# Nanobody substitutions against an IS200/IS605 family transposase

Target, an IS200/IS605 family transposase from Pseudomonadota: MKHKTTLRTRSHGAFRLHYHIVFVIRYCNPVMNAAMIERLQEIFADVLSKWGCSLTECNGEADHVHLLIEAHPALDLSRLIGNLKTVSARRMRQEFAQRLARWFWKPYFWSRAYAVTTTGGANLDTVKQYVLSQESPP

Starting nanobody: EVQLVESGGGLVQTGDSLRLSCAASGSLIFVISMAWFRQAPGKQRELVARVNFADDTQYADFAKVRFTISRDTAKQTVYLQMSSLRPEDTAVYYCAVKLLYATYWGQGTQVTVSS

The predicted pose of the binder on its target:
Amino acid sequence: MKHKTTLRTRSHGAFRLHYHIVFVIRYCNPVMNAAMIERLQEIFADVLSKWGCSLTECNGEADHVHLLIEAHPALDLSRLIGNLKTVSARRMRQEFAQRLARWFWKPYFWSRAYAVTTTGGANLDTVKQYVLSQESPP
Amino acid sequence: EVQLVESGGGLVQTGDSLRLSCAASGSLIFVISMAWFRQAPGKQRELVARVNFADDTQYADFAKVRFTISRDTAKQTVYLQMSSLRPEDTAVYYCAVKLLYATYWGQGTQVTVSS
Repeated sequence: MKHKTTLRTRSHGAFRLHYHIVFVIRYCNPVMNAAMIERLQEIFADVLSKWGCSLTECNGEADHVHLLIEAHPALDLSRLIGNLKTVSARRMRQEFAQRLARWFWKPYFWSRAYAVTTTGGANLDTVKQYVLSQESPP
Repeated sequence: EVQLVESGGGLVQTGDSLRLSCAASGSLIFVISMAWFRQAPGKQRELVARVNFADDTQYADFAKVRFTISRDTAKQTVYLQMSSLRPEDTAVYYCAVKLLYATYWGQGTQVTVSS
């Protein structure tokens, strides 16, 4: 049996939910550049696909990132968010170690705090345009 | 939907202190960050200080020693305590609030520091 079978059998309405997630860099340090944000988009999309989810939009600034994701109602969101943060932080520390050393003396990246809300219906396009409008760093 | 009301600006002398306040209207669903920016005549708008929802702070180099950003979550208000003011701090100071759905700016408050 494949992983997707569990998600399908748990739906009572067979509909998708949209979540808007915000991760912030620990200490508000402006560490991210365009290459890091592009890499985060790839990493988040890969992790999400393994959870039966998809990345609808991802953009950010030097000190935070917005994710708009599509998911099933039966998703364990808190575990997904933990996995997104853990995998992406490890890859950022590995792939951008020299840059991050300018701000972090310990293996930090994301703040423990994060924001998440559901979105959808009439306001989904508005949220998508807001995420696209973030001023990505050079 | 969200309105920002700035106060506390004015004319002061070199060495004085001044406290800016920015109160947000309505119940905020989720604040990502609150910040102060400033714009002097003929110059670009620049970050002064930012505080995010984790209470981490970021300061511009010119502000690190002399300015302190803080917020009162219950009042939905962000403050900028400015001390040891100098003529080069003369600018319009803007409050900015970034939410999950939008970024809002205040209309600005003038700070003028005379010799």

The site centers on target strands carrying His20, Val22, Val24, Glu61, His64 and Ala115 to Thr118. Around them lie loops bearing Tyr27 to Pro30, Asp63 and Ser111 to Tyr114, and a helix presenting Val127 and Tyr130.

All structures and binding effects here are computed, not measured. Numbering is sequential along each chain, not by an antibody scheme. Each trial modifies the incumbent, the best design so far, and is compared with it.

## Trial 1

The binder's Asn52 goes to Asp and Phe53 to Leu in CDR2, and Lys98 to Arg in CDR3. The predicted effect on binding is strongly unfavorable.

No reliable pose emerges. In the incumbent, Asn52 only grazes the target, Phe53 rests against target Val24 and Ala113 to Ala115, and Lys98 forms a salt bridge with target Glu61. The loss cannot be assigned to any one substitution.

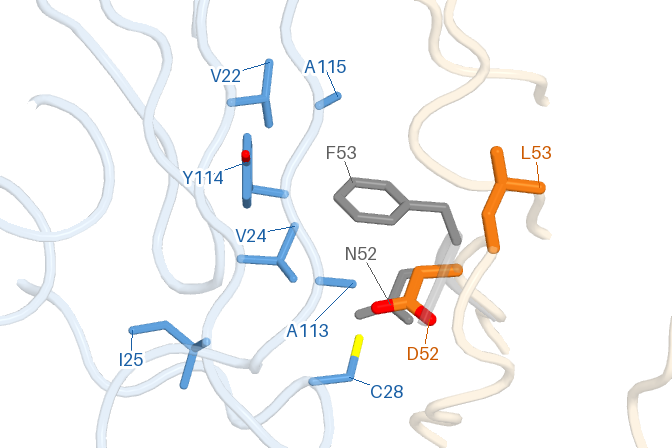
Phe53 to Leu and Asn52 to Asp, overlaid on the incumbent's pose near target Val24, Cys28 and Tyr114, with old side chains gray, new ones orange and target residues blue. Here and below, any dashes link polar atoms that lie close in one sampled model; the text goes by what most predictions agree on, which may be fewer bonds.

## Trial 2

In CDR2, Ala54 goes to Ser, Thr57 to Ile and Gln58 to Tyr. Predicted affinity improves over the incumbent.

Ser54 turns a glancing contact into a hydrogen bond with target Ser111. Tyr58 keeps the packing on target Cys28 and reaches Pro30, a natural partner for an aromatic ring. Ile57 stays as peripheral as threonine was, while binder Arg50 now packs against its salt-bridge partner, target Asp63. The new contacts plausibly explain the gain, though none is isolated. All three substitutions carry forward.

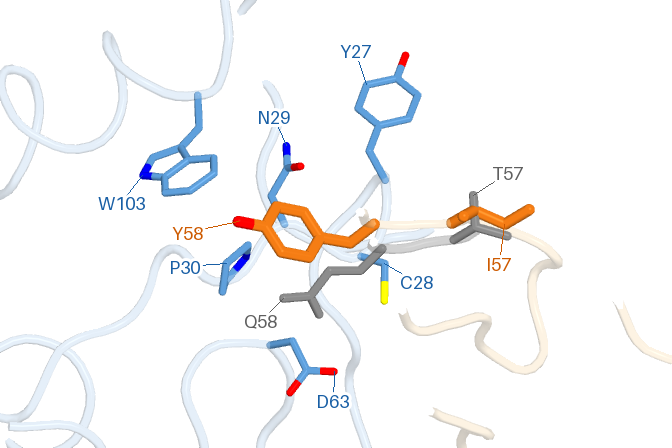
Gln58 to Tyr and Thr57 to Ile, with target Tyr27, Cys28, Pro30 and Asp63.

## Trial 3

Asp56 goes to Asn in CDR2, with Leu99 to Ser and Ala102 to Thr in CDR3. This variant is expected to bind much worse.

Asn56 gives up the hydrogen bond to the backbone of target Tyr27 and bonds to target Ser111 instead. Binder positions 99 and 102 keep their backbone bonds to target Tyr130. Losing the aspartate's charge and bond may matter, but the contacts do not clearly account for so large a drop.

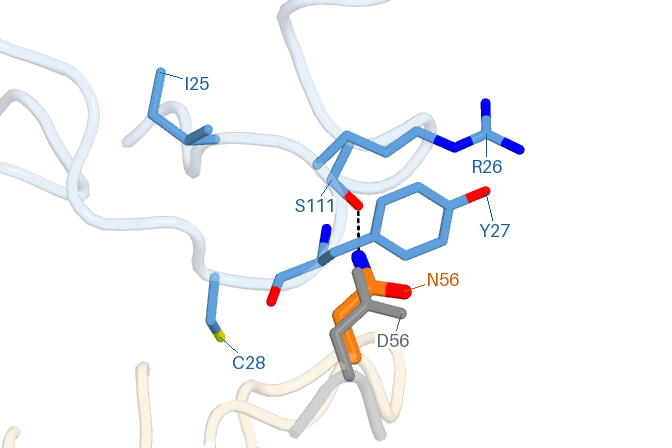
Asp56 to Asn, with target Tyr27, Cys28 and Ser111.

## Trial 4

Ile32 goes to Pro in CDR1, with Leu100 to Phe and Tyr101 to Trp in CDR3. The computed effect is a large loss of binding.

The variant has no dependable pose. Binder Ile32 and Leu100 both cover target Val22 in the incumbent, with Leu100 also meeting His20 and Thr117. Proline could distort CDR1, or the larger rings could crowd the strands.

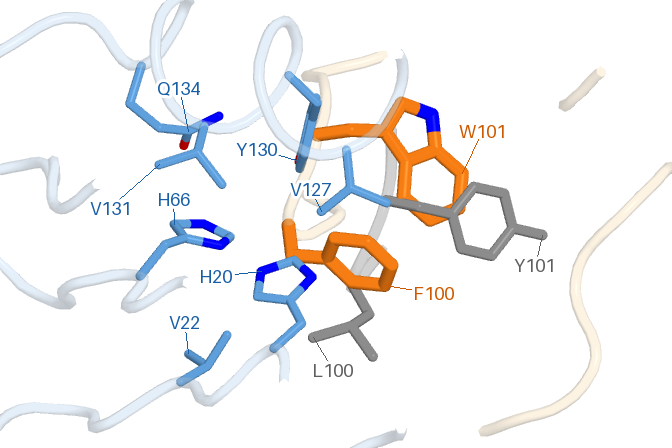
Leu100 to Phe and Tyr101 to Trp, overlaid on the incumbent's pose near target His20, Val22 and Tyr130.

## Trial 5

The binder substitutions are Ile32 to Leu, Phe53 to Tyr and Thr103 to Ser. Modelled affinity falls far below the incumbent's.

Although each change is conservative, the binder cannot be placed with confidence. The original residues contact target Val22, Val24 and Tyr130, respectively. One possible cost is putting tyrosine's hydroxyl into the largely nonpolar patch around Val24.

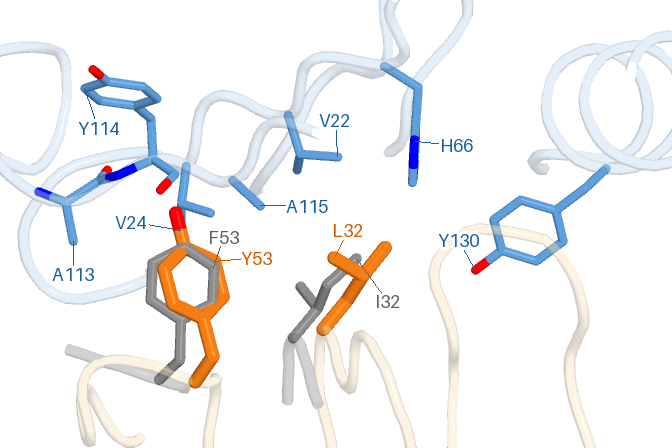
Phe53 to Tyr and Ile32 to Leu, with target Val22, Val24 and Tyr114.

## Trial 6

The binder's Phe53 goes to Tyr, Ser54 to Glu and Leu99 to Ile. The prediction is much weaker binding.

The pose is again uncertain. Glutamate is long and charged where serine makes a short link to target Ser111, and isoleucine's branching could disturb the backbone that bonds to target Tyr130. Binder Tyr53 is shared with trial 5, which makes it suspect without proving it responsible.

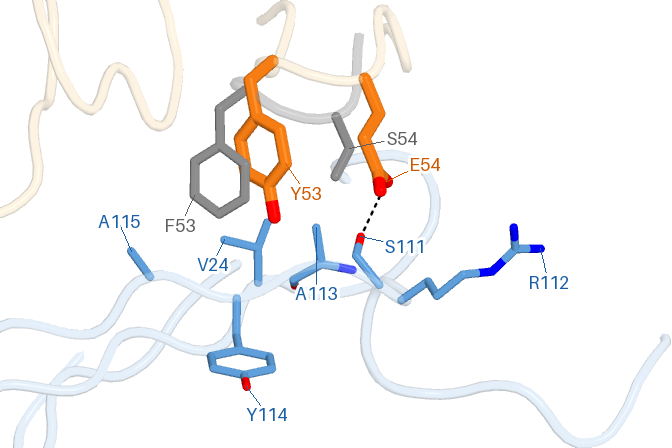
Phe53 to Tyr and Ser54 to Glu, with target Val24, Ser111 and Tyr114.

## Trial 7

The binder's Phe53 goes to Leu. The predicted effect on binding is favorable.

Leucine packs on the same target residues as phenylalanine: Val24, Ala113 and Tyr114. The contacts alone do not explain the gain, though a smaller, flexible hydrophobe may fit this patch more easily. Leu53 carries forward, and the result suggests that trial 1 suffered from its other substitutions or their combination.

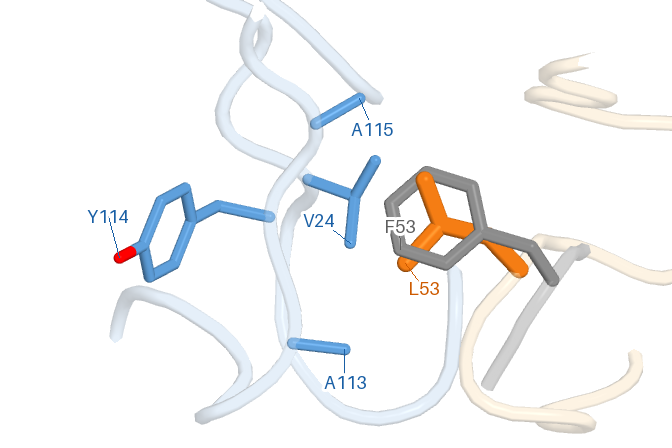
Phe53 to Leu, with target Val24, Ala113, Tyr114 and Ala115.

## Trial 8

The binder's Asn52 goes to Pro, Ser54 to Lys and Tyr101 to Phe. Predicted affinity drops sharply.

No trustworthy pose results. In the current incumbent, Tyr101 lies against target Thr117 and Val127 and hydrogen-bonds to the Thr118 backbone. Phenylalanine lacks a hydroxyl for such bonding. Proline may also strain CDR2, and lysine may be too long to replace serine beside target Ser111.

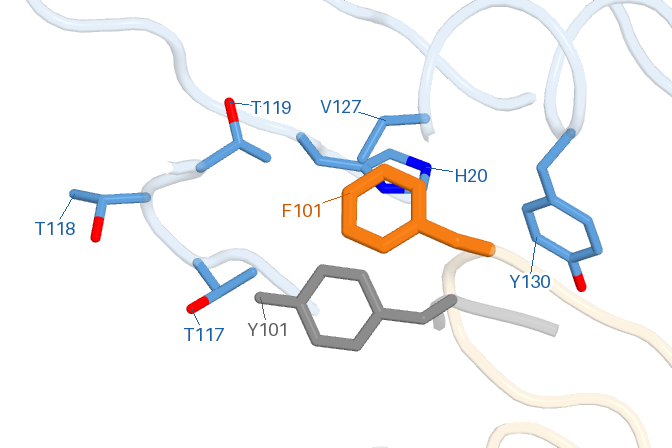
Tyr101 to Phe, overlaid on the incumbent's pose near target Thr117, Thr118 and Val127.

## Trial 9

The binder's Asn52 goes to Asp. This variant is expected to bind far more weakly.

Asp52 trades packing on target Cys28 for packing on Tyr27 and a bond to its backbone, and the pose shifts. Binder Ile32 moves from target Val22 to Val24 and His64, and binder Arg50 loses its salt bridge with target Asp63. The new bond apparently cannot repay that rearrangement. This substitution may also underlie the result of trial 1.

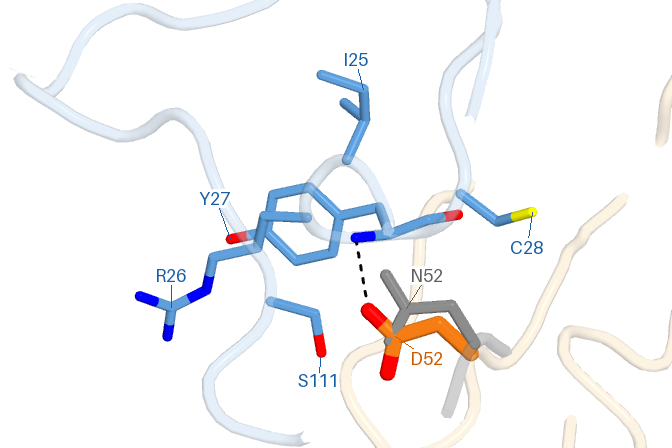
Asn52 to Asp, with the incumbent overlaid on the variant's pose near target Tyr27 and Cys28.

## Trial 10

The binder substitutions are Ile32 to Val, Leu53 to Ile and Asp56 to Thr. The modelled effect on binding is strongly unfavorable.

The variant finds no convincing pose. Valine shortens the reach toward target Val22, isoleucine changes the shape presented to Val24, and threonine removes the carboxylate beside Tyr27. Any of these could contribute.

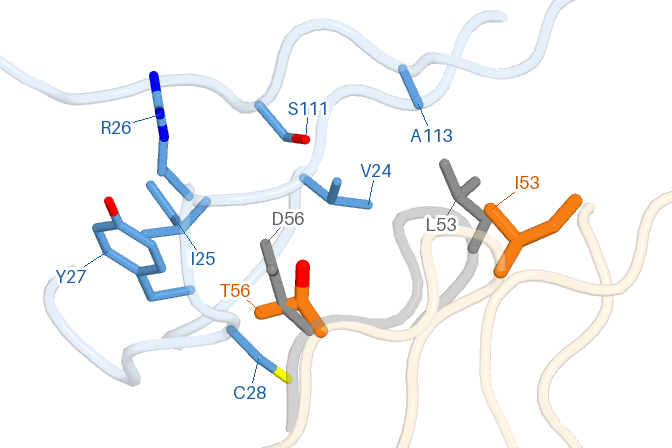
Leu53 to Ile and Asp56 to Thr, overlaid on the incumbent's pose near target Val24, Tyr27 and Ala113.

## Trial 11

The binder's Ile32 goes to Phe, Ser54 to Gln and Leu100 to Met. Computed affinity is greatly diminished.

All three touch more of the target: Phe32 adds His64 and His66, Gln54 adds Ala113, and Met100 adds Ile21, Ala115 and Val116. However, binder Leu53 leaves target Val24, and binder Lys98 loses its hydrogen bond to target Gln134. The larger side chains may be prying neighboring contacts apart.

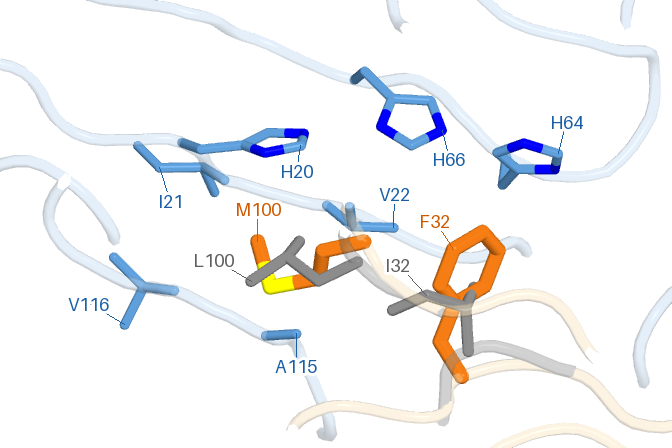
Leu100 to Met and Ile32 to Phe, with target His20, Val22, His64 and His66.

## Trial 12

The binder's Tyr58 goes to Trp, Leu99 to Trp and Leu100 to Ser. Binding is predicted to be much worse.

No pose can be trusted. Serine is too small and polar to replace leucine's cover over target His20, Val22 and Thr117, a plausible cost. The tryptophans also add bulk near target Pro30 and Tyr130.

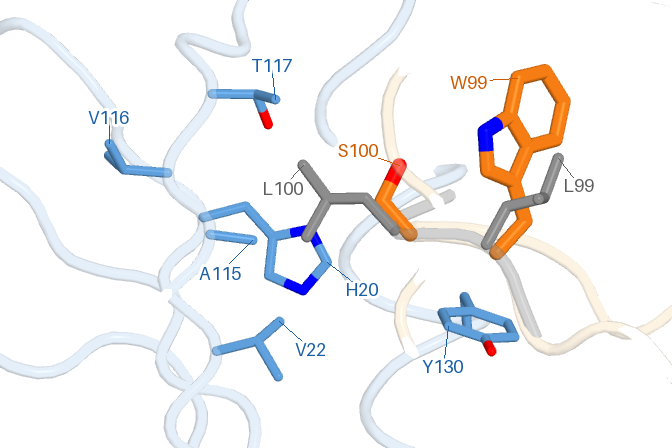
Leu100 to Ser and Leu99 to Trp, with target His20, Val22, Thr117 and Tyr130.

## Trial 13

The binder's Phe30 goes to Leu, Leu53 back to Phe and Leu100 to Arg. The predicted effect is a large loss of binding.

Leu30 gains target Ala115, and Phe53 spreads onto Val22 and Ala115. Arg100 hydrogen-bonds to target His20 and Thr117 but abandons Val22. Binder Lys98 and Thr103 lose their bonds to target Gln134 and Tyr130, respectively. A charge on this partly nonpolar surface may be costly, and the reversion undoes trial 7.

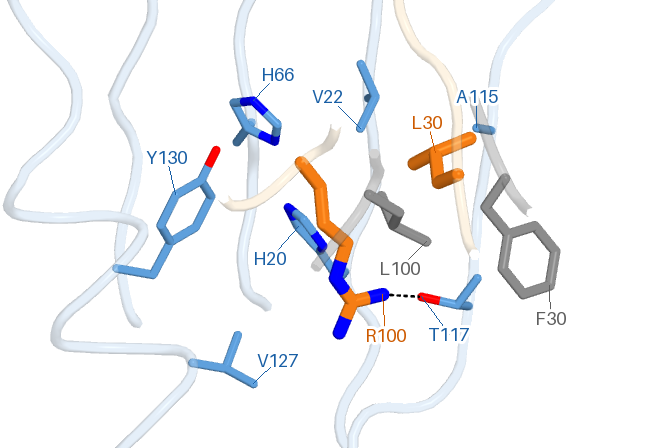
Leu100 to Arg and Phe30 to Leu, with target His20, Val22, Ala115 and Thr117.

## Trial 14

The binder's Phe30 goes to Leu, Asn52 to Asp and Tyr101 to Phe. Predicted affinity is far below the incumbent's.

Leu30 meets target Ala115, while Phe101 exchanges the contacts with target Thr117, Thr118 and Val127 for packing on Tyr130. As in trial 9, Asp52 bonds to the target's Tyr27 backbone, the pose shifts, and the contacts with target Val22 (from Ile32) and Asp63 (from Arg50) disappear. Asp52 could be enough to explain the drop.

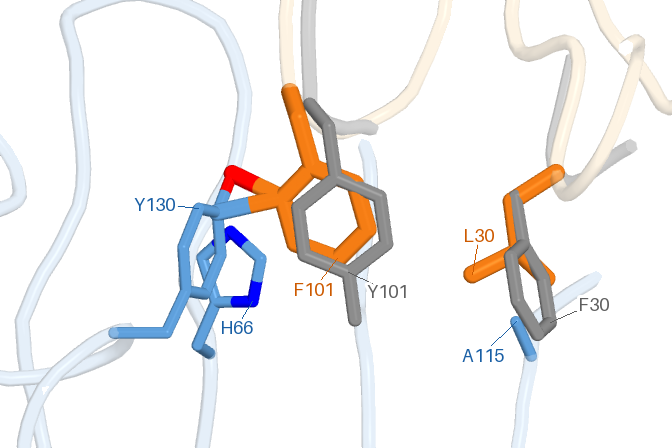
Tyr101 to Phe and Phe30 to Leu, with the incumbent overlaid on the variant's pose near target Ala115 and Tyr130.

## Trial 15

The binder substitutions are Asp56 to Thr, Leu99 to Lys and Tyr101 to Val. This variant is expected to bind much less well.

Its placement is unresolved. Threonine may miss the target's Tyr27 backbone, lysine adds a charge next to binder Lys98, and valine removes the ring lying on target Thr117 and Val127. These effects cannot be separated.

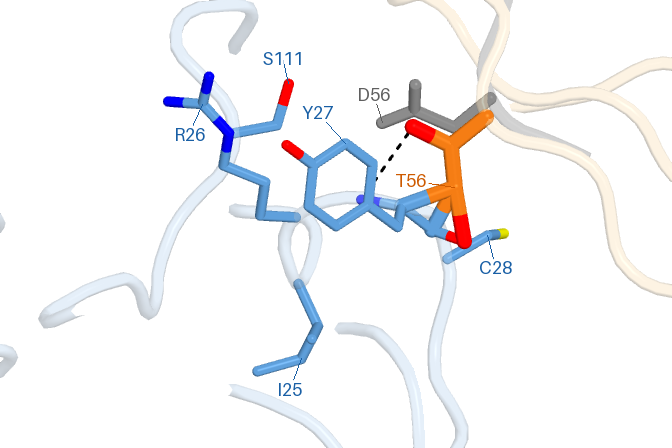
Asp56 to Thr, with target Arg26, Tyr27 and Cys28.

## Final design and what the target wants

The best design comes from trial 7: EVQLVESGGGLVQTGDSLRLSCAASGSLIFVISMAWFRQAPGKQRELVARVNLSDDIYYADFAKVRFTISRDTAKQTVYLQMSSLRPEDTAVYYCAVKLLYATYWGQGTQVTVSS

It carries Phe53 to Leu, Ala54 to Ser, Thr57 to Ile and Gln58 to Tyr, all in CDR2. It is predicted to bind far better than the starting nanobody, with moderate confidence in the modelled interface.

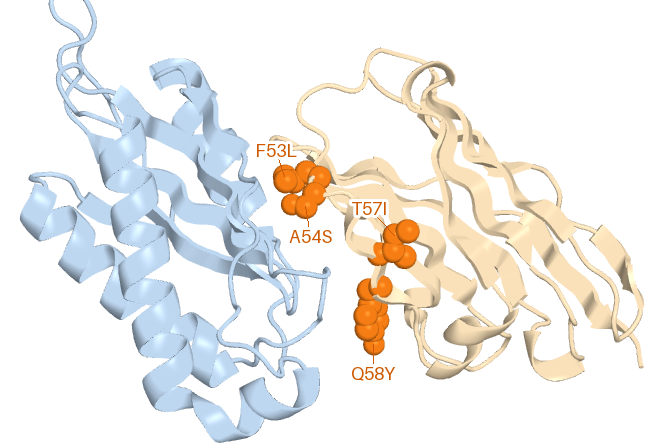
The final complex, with the target pale blue, the binder pale orange and side chains that differ from the start as orange spheres.

The predictions favor medium-sized aliphatic side chains over the target's strands: binder Ile32 and Leu100 on Val22, and Leu53 on Val24. At the target's loops, they favor neutral Asn52 against Cys28, small polar Ser54 at Ser111, Asp56 at the Tyr27 backbone and aromatic Tyr58 on Pro30.

The best model also keeps salt bridges from binder Arg50 and Lys98 to target Asp63 and Glu61, respectively. Binder Tyr101 spans target Thr117, Thr118 and Val127, while binder Thr103 and the backbone at 99 and 102 hold target Tyr130.

The clearest thing to avoid is aspartate at binder position 52. Variants that replace Ile32, Asp56, Leu100 or Tyr101, or enlarge Ser54, also fare poorly in the predictions, though only in combinations, so those cautions are less certain. Extra contacts that displace existing ones are not favored.